# Editing an antibody against a bacterial carrier domain

The starting design is an antibody Fv that sits across a helix and the adjoining loop of a bacterial carrier domain-containing protein. All structures and outcomes here are computed, with nothing measured experimentally.

Target: MMTDQAETKLQDIVRAALDLPRDADVTTARQTGLEAWDSLAHVSLMLAIESEFALSIDIADQIHLTSYPAIRHYLEEQGV

Starting design: VH: EVQLQQSGAELVKPGASVKLSCTASGFTLAKDYVHWVKQRPEQGLEWIGRIYFGNGETKYDPKFQGKATITADTSSNSAYLQLSSLTSEDTAVYYCSRDNGITGLDYWGQGTLVTVSA VL: DIQMTQSPSSLSASLGGKVTITCKASQDIKDQLAWYQHKPGKGPRLLIHYGSDLQPGIPSRFSGSGSGRDYSFSISNLEPEDIATYYCLQDYTLSTFGGGTKLEIK

H: and L: mark the antibody's heavy and light chains, each numbered sequentially. Target residues have no prefix.

The light chain covers the helix, where L:Y50 lies against Q5, T8, K9 and D12. The heavy chain reaches the loop, pairing H:K31 with D19 and H:K59 with D23. The chains meet at R22, which forms salt bridges with H:D99 and L:D91.

## H:D99 to Y and L:D91 to P

Changing D to Y at position H:99 and D to P at position L:91 is predicted to be severely damaging. Both acidic partners of R22 disappear, and the mutant has no reliable pose. Lost charge pairing is a likely cause, though the edits cannot be judged separately.

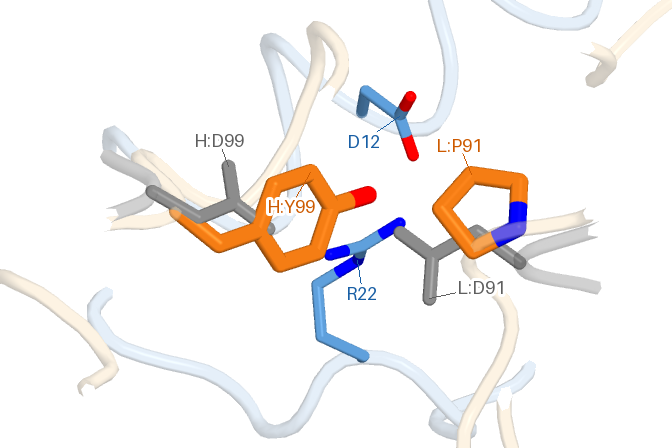
H:D99 to Y and L:D91 to P overlaid on the parent pose, with old side chains gray, new ones orange, and target D12 and R22 blue. The close-ups each come from a single predicted structure, whose polar contacts are dashed; only those that persist from model to model count as bonds in the text.

## H:G101 to E

G to E at position H:101 is computed to be highly unfavorable. This CDR-H3 glycine only grazes D12 and R22, and with glutamate the complex becomes uncertain. Repulsion from D12 is one possible reason.

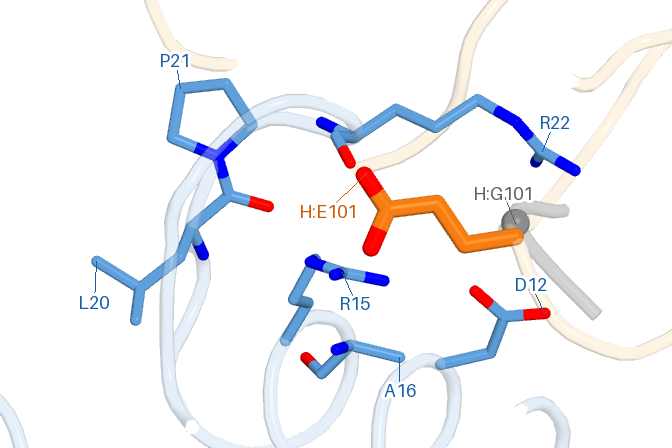
H:G101 to E near target D12, R15 and R22.

## L:D53 to Y and L:D91 to Y

D to Y at both positions L:53 and L:91 is predicted to diminish binding sharply. The aspartates pair with K9 and R22 respectively, and no dependable arrangement emerges without them. Neutral rings probably cannot stand in for those charges.

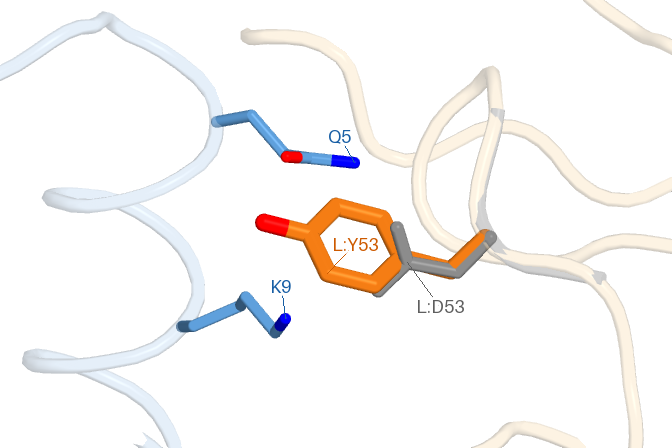
L:D53 to Y overlaid on the parent pose beside target Q5 and K9.

## H:N100 to R and L:Y50 to W

Combining N to R at position H:100 with Y to W at position L:50 is predicted to be very damaging. H:N100 hardly reaches A16, whereas L:Y50 nestles against the helix and hydrogen bonds to D12. Tryptophan may fit poorly, but the mutant's placement is unclear and either edit could be responsible.

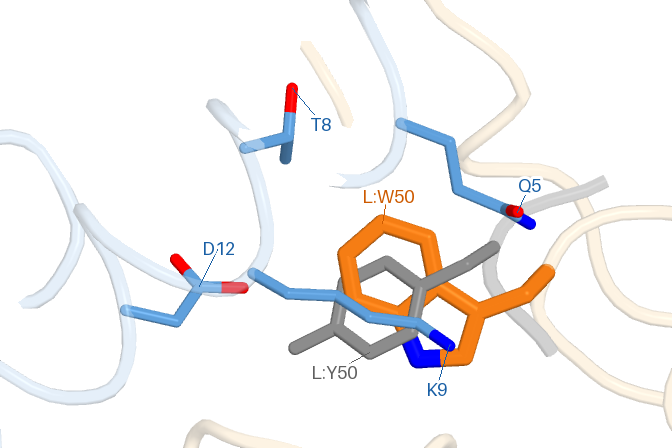
L:Y50 to W with target Q5, T8, K9 and D12.

## L:K30 to H

A large loss of binding is predicted for K to H at position L:30. The lysine hydrogen bonds to T8 through its backbone, which histidine could also do, so the contacts do not explain why the pose becomes unreliable.

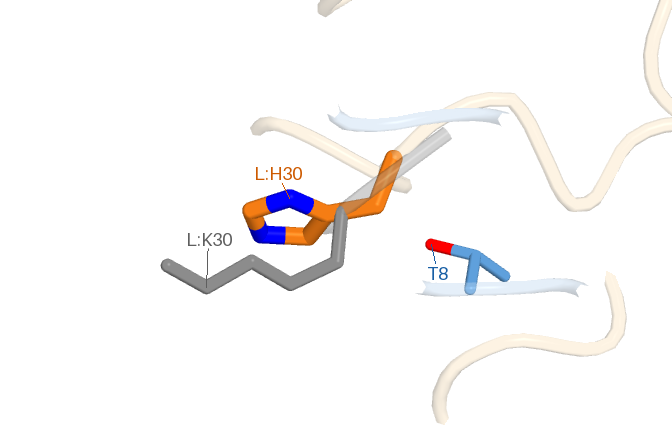
L:K30 to H beside target T8.

## L:S52 to G

S to G at position L:52 is computed to be unfavorable. Serine hydrogen bonds to Q5, and the mutant cannot be placed with confidence. Losing the hydroxyl, or loosening CDR-L2, may be the cause.

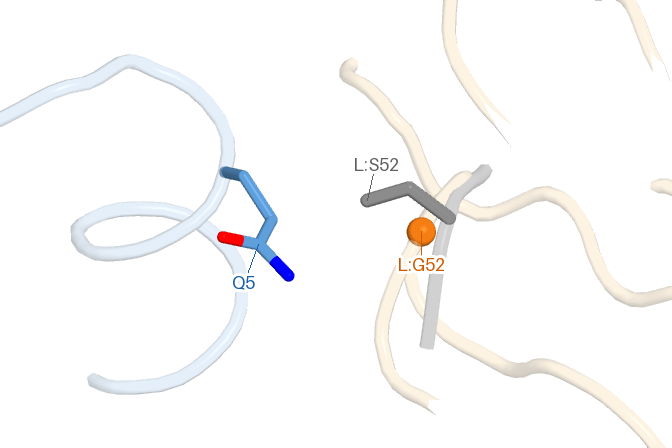
L:S52 to G beside target Q5.

## L:D53 to T

On its own, D to T at position L:53 is predicted to be strongly damaging. Aspartate hydrogen bonds to Q5 and forms a salt bridge with K9. Neutral threonine yields no trustworthy pose, suggesting that the charge matters.

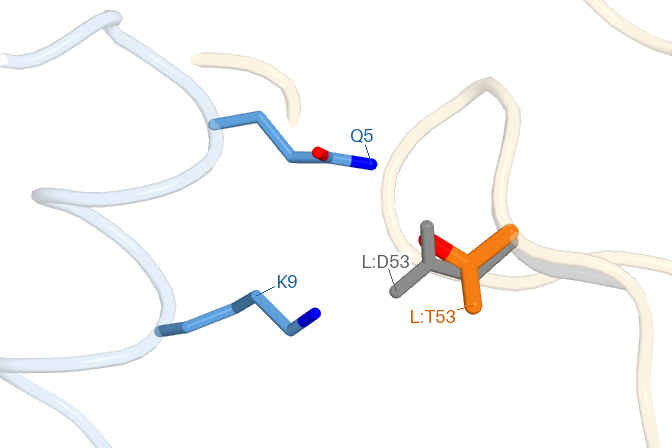
L:D53 to T overlaid on the parent pose near target Q5 and K9.

## H:D99 to E

D to E at position H:99 is predicted to boost binding. The salt bridge with R22 survives, although R22 now lies close to the positive H:R50. Glutamate's extra methylene may let the carboxylate meet the arginine at a better angle. This mutant becomes the parent sequence.

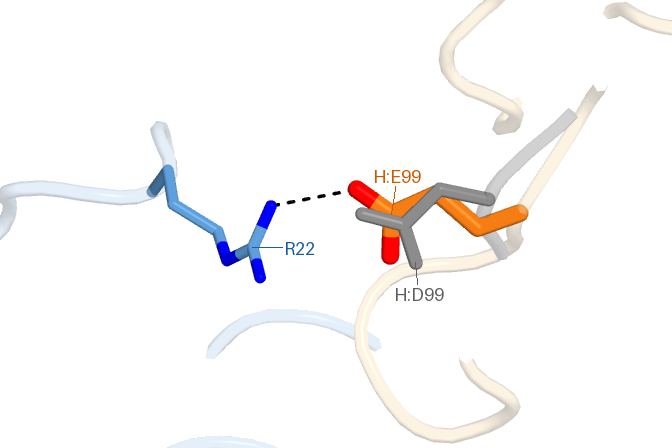
H:D99 to E beside target R22.

## H:K59 to H

The edit of K to H at position H:59 is computed to be very unfavorable. In the current parent, the lysine only brushes D23. That faint contact hardly accounts for the loss of a credible pose.

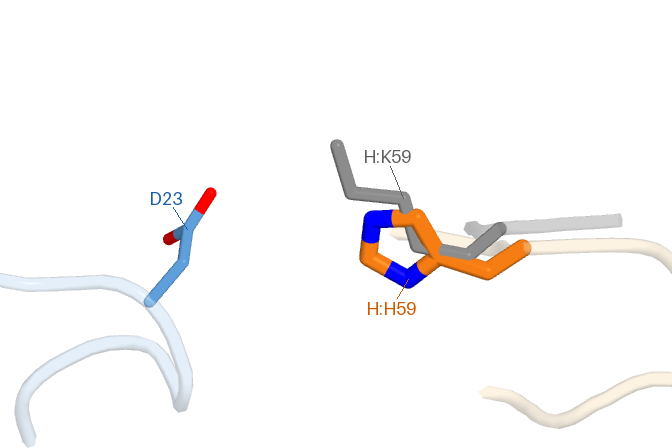
H:K59 to H beside target D23.

## L:Y50 to F

Y to F at position L:50 is predicted to diminish binding greatly. Phenylalanine keeps the ring but lacks the hydroxyl, and the docking becomes uncertain. This points to tyrosine's hydrogen bond with D12 as an important anchor.

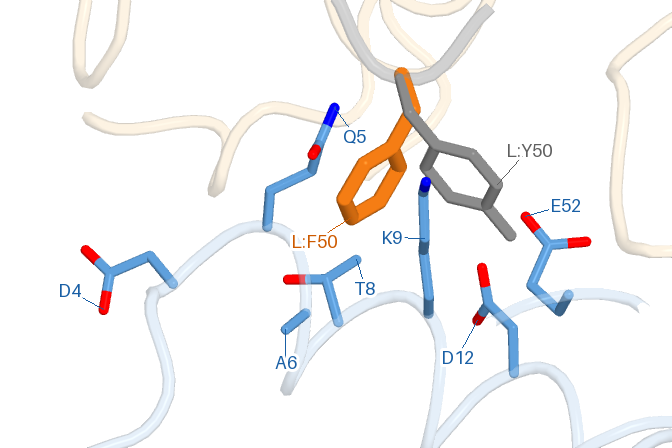
L:Y50 to F overlaid on the parent pose near target Q5, T8, K9 and D12.

## L:Y50 to I

Y to I at position L:50 is predicted to be severely damaging. Branched isoleucine offers neither a flat ring for the helix nor a hydroxyl for D12, which may be why no clear pose results.

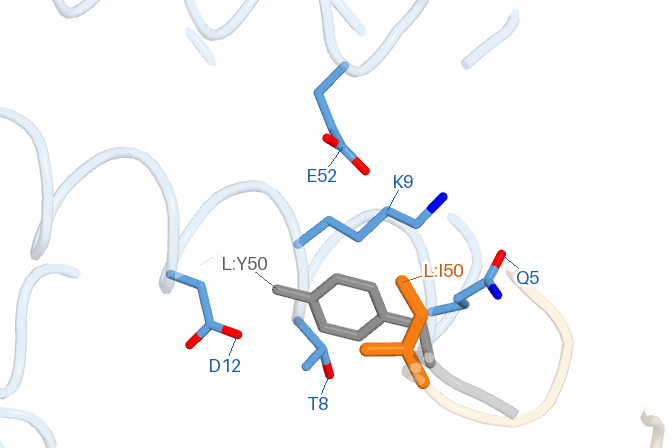
L:Y50 to I overlaid on the parent pose near target Q5, T8, K9 and D12.

## H:Y33 to W

Changing Y to W at position H:33 is computed to be highly unfavorable. Tyrosine rests against R22, while the mutant's position is unresolved. The larger indole may crowd the arginine and its partners.

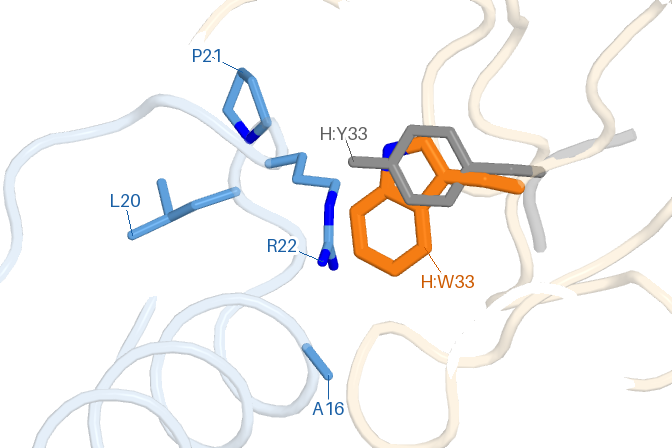
H:Y33 to W with target A16, L20, P21 and R22.

## H:G54 to R and H:G101 to H

Together, G to R at position H:54 and G to H at position H:101 are predicted to be advantageous. Neither glycine makes much contact. Now H:R54 forms a salt bridge with D19, while H:H101 lies against R15 and A16 and hydrogen bonds to the L20 backbone. Nearby, H:Y52 shifts its hydrogen bond to the D19 backbone and gains packing with L20 and P21.

Both new side chains appear to fill unused space, so neither gets sole credit. Both join the parent sequence.

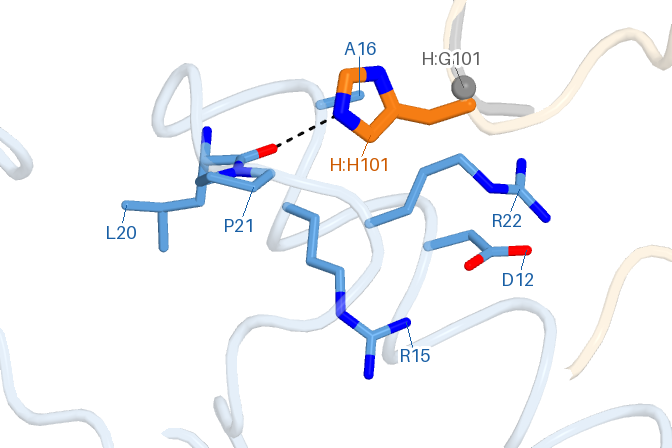
H:G101 to H among target R15, A16 and L20.

## H:E57 to D

E to D at position H:57 is predicted to diminish binding. The shorter acid withdraws from the like-charged D23, which might seem helpful. However, L:D91 also loses its packing against R22, and that may outweigh the relief.

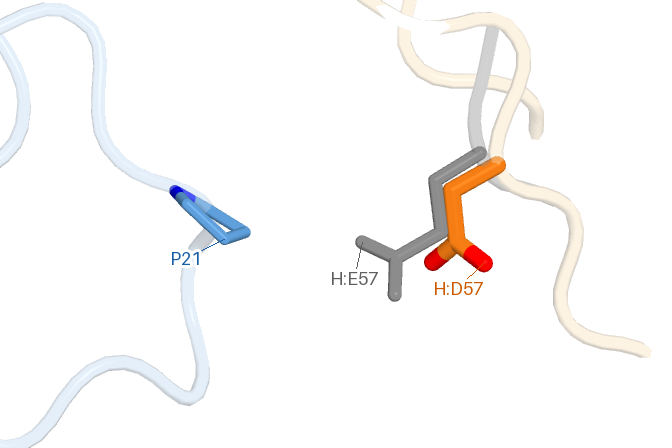
H:E57 to D near target P21.

## H:R50 to Y

The edit of R to Y at position H:50 is computed to be unfavorable. Tyrosine removes a positive charge beside R22 and packs against it. Yet H:E99 and L:D91 lose their own packing there, and the salt bridge from H:K59 to D23, present in this parent, breaks. The local gain seems to cost more elsewhere.

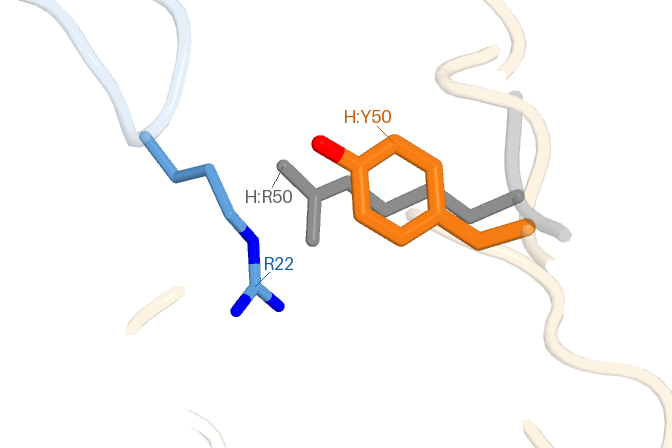
H:R50 to Y beside target R22.

## H:I102 to Y

I to Y at position H:102 is predicted to be very damaging. Isoleucine tucks against D12, I13 and E52, whereas tyrosine rests on A16. New hydrogen bonds form from H:H101 to A16 and from L:Q32 to R22, but H:Y52 loses its bond to the D19 backbone. The ring is probably too bulky for isoleucine's niche.

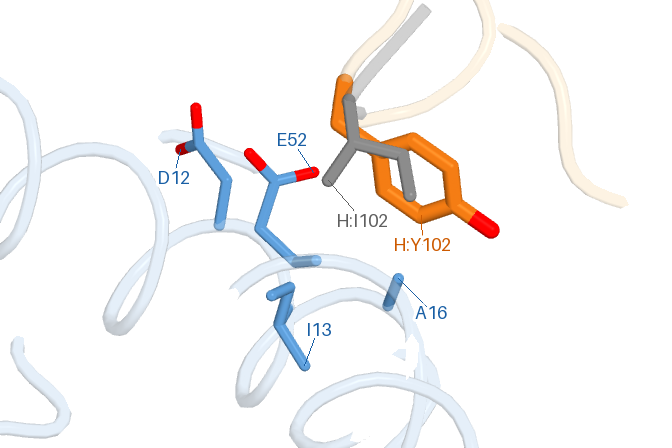
H:I102 to Y with target D12, I13, A16 and E52.

## H:H101 to M

Weaker binding is predicted for H to M at position H:101. Methionine lies along D12, R15 and R22, but its side chain cannot donate histidine's hydrogen bond to L20. H:Y52 also lets go of the D19 backbone. Packing alone appears a poor substitute.

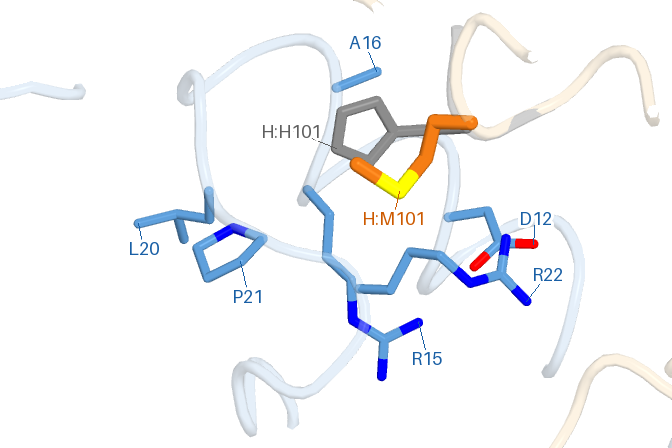
H:H101 to M among target D12, R15, L20 and R22.

## L:Q32 to R

Q to R at position L:32 is predicted to boost binding substantially. Arginine keeps glutamine's packing against T8 and adds a salt bridge with D12. Around R22, H:R50 gains packing while H:E99 and L:D91 lose theirs, though their salt bridges remain. The new charge pair apparently outweighs the nearness of positive R15 and R22, and the edit is kept.

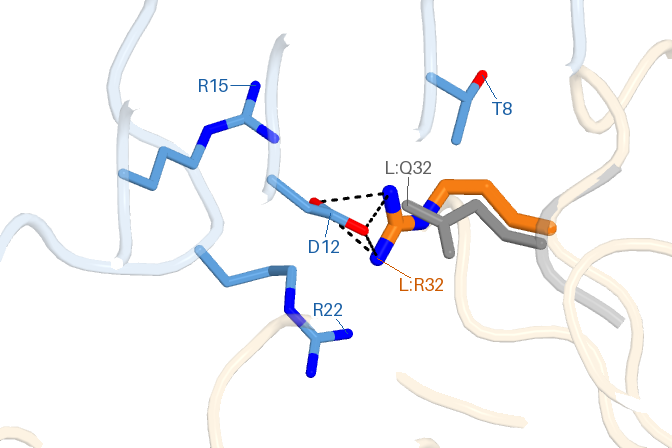
L:Q32 to R with target T8, D12, R15 and R22.

## What this target wants

The best design carries H:R54, H:E99, H:H101 and L:R32, and is predicted to bind far better than the start.

Final design: VH: EVQLQQSGAELVKPGASVKLSCTASGFTLAKDYVHWVKQRPEQGLEWIGRIYFRNGETKYDPKFQGKATITADTSSNSAYLQLSSLTSEDTAVYYCSRENHITGLDYWGQGTLVTVSA VL: DIQMTQSPSSLSASLGGKVTITCKASQDIKDRLAWYQHKPGKGPRLLIHYGSDLQPGIPSRFSGSGSGRDYSFSISNLEPEDIATYYCLQDYTLSTFGGGTKLEIK

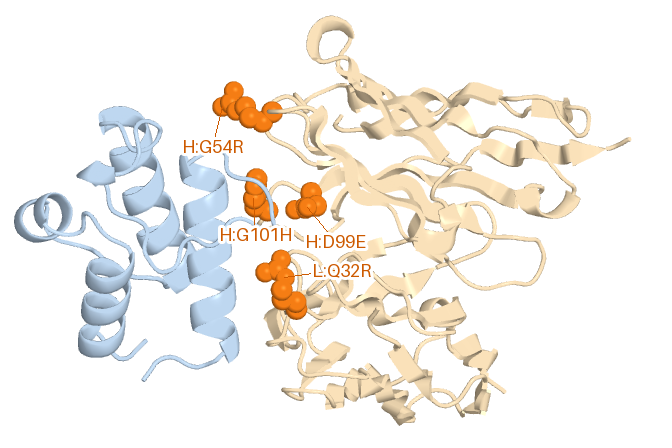
The final complex, with the target pale blue, the binder pale orange and the changed side chains as orange spheres.

Along the helix, the predictions favor tyrosine with its hydroxyl at L:50, serine at L:52 for Q5, an acid at L:53 for K9, and arginine at L:32 for D12. Compact, hydrophobic isoleucine suits H:102.

At the loop, they favor surrounding R22 with glutamate at H:99, aspartate at L:91 and tyrosine at H:33, although L:91 is never edited alone. Arginine at H:54 and a hydrogen-bonding histidine at H:101 together extend the modelled interface at D19 and L20, alongside H:Y52.

The predictions argue against neutralizing the salt-bridging acids, enlarging H:33 or H:102, placing an acid at H:101, or trading the lysines at L:30 and H:59 for histidine. They also discourage removing a like-charge pairing for its own sake: at H:50 and H:57, doing so costs contacts elsewhere.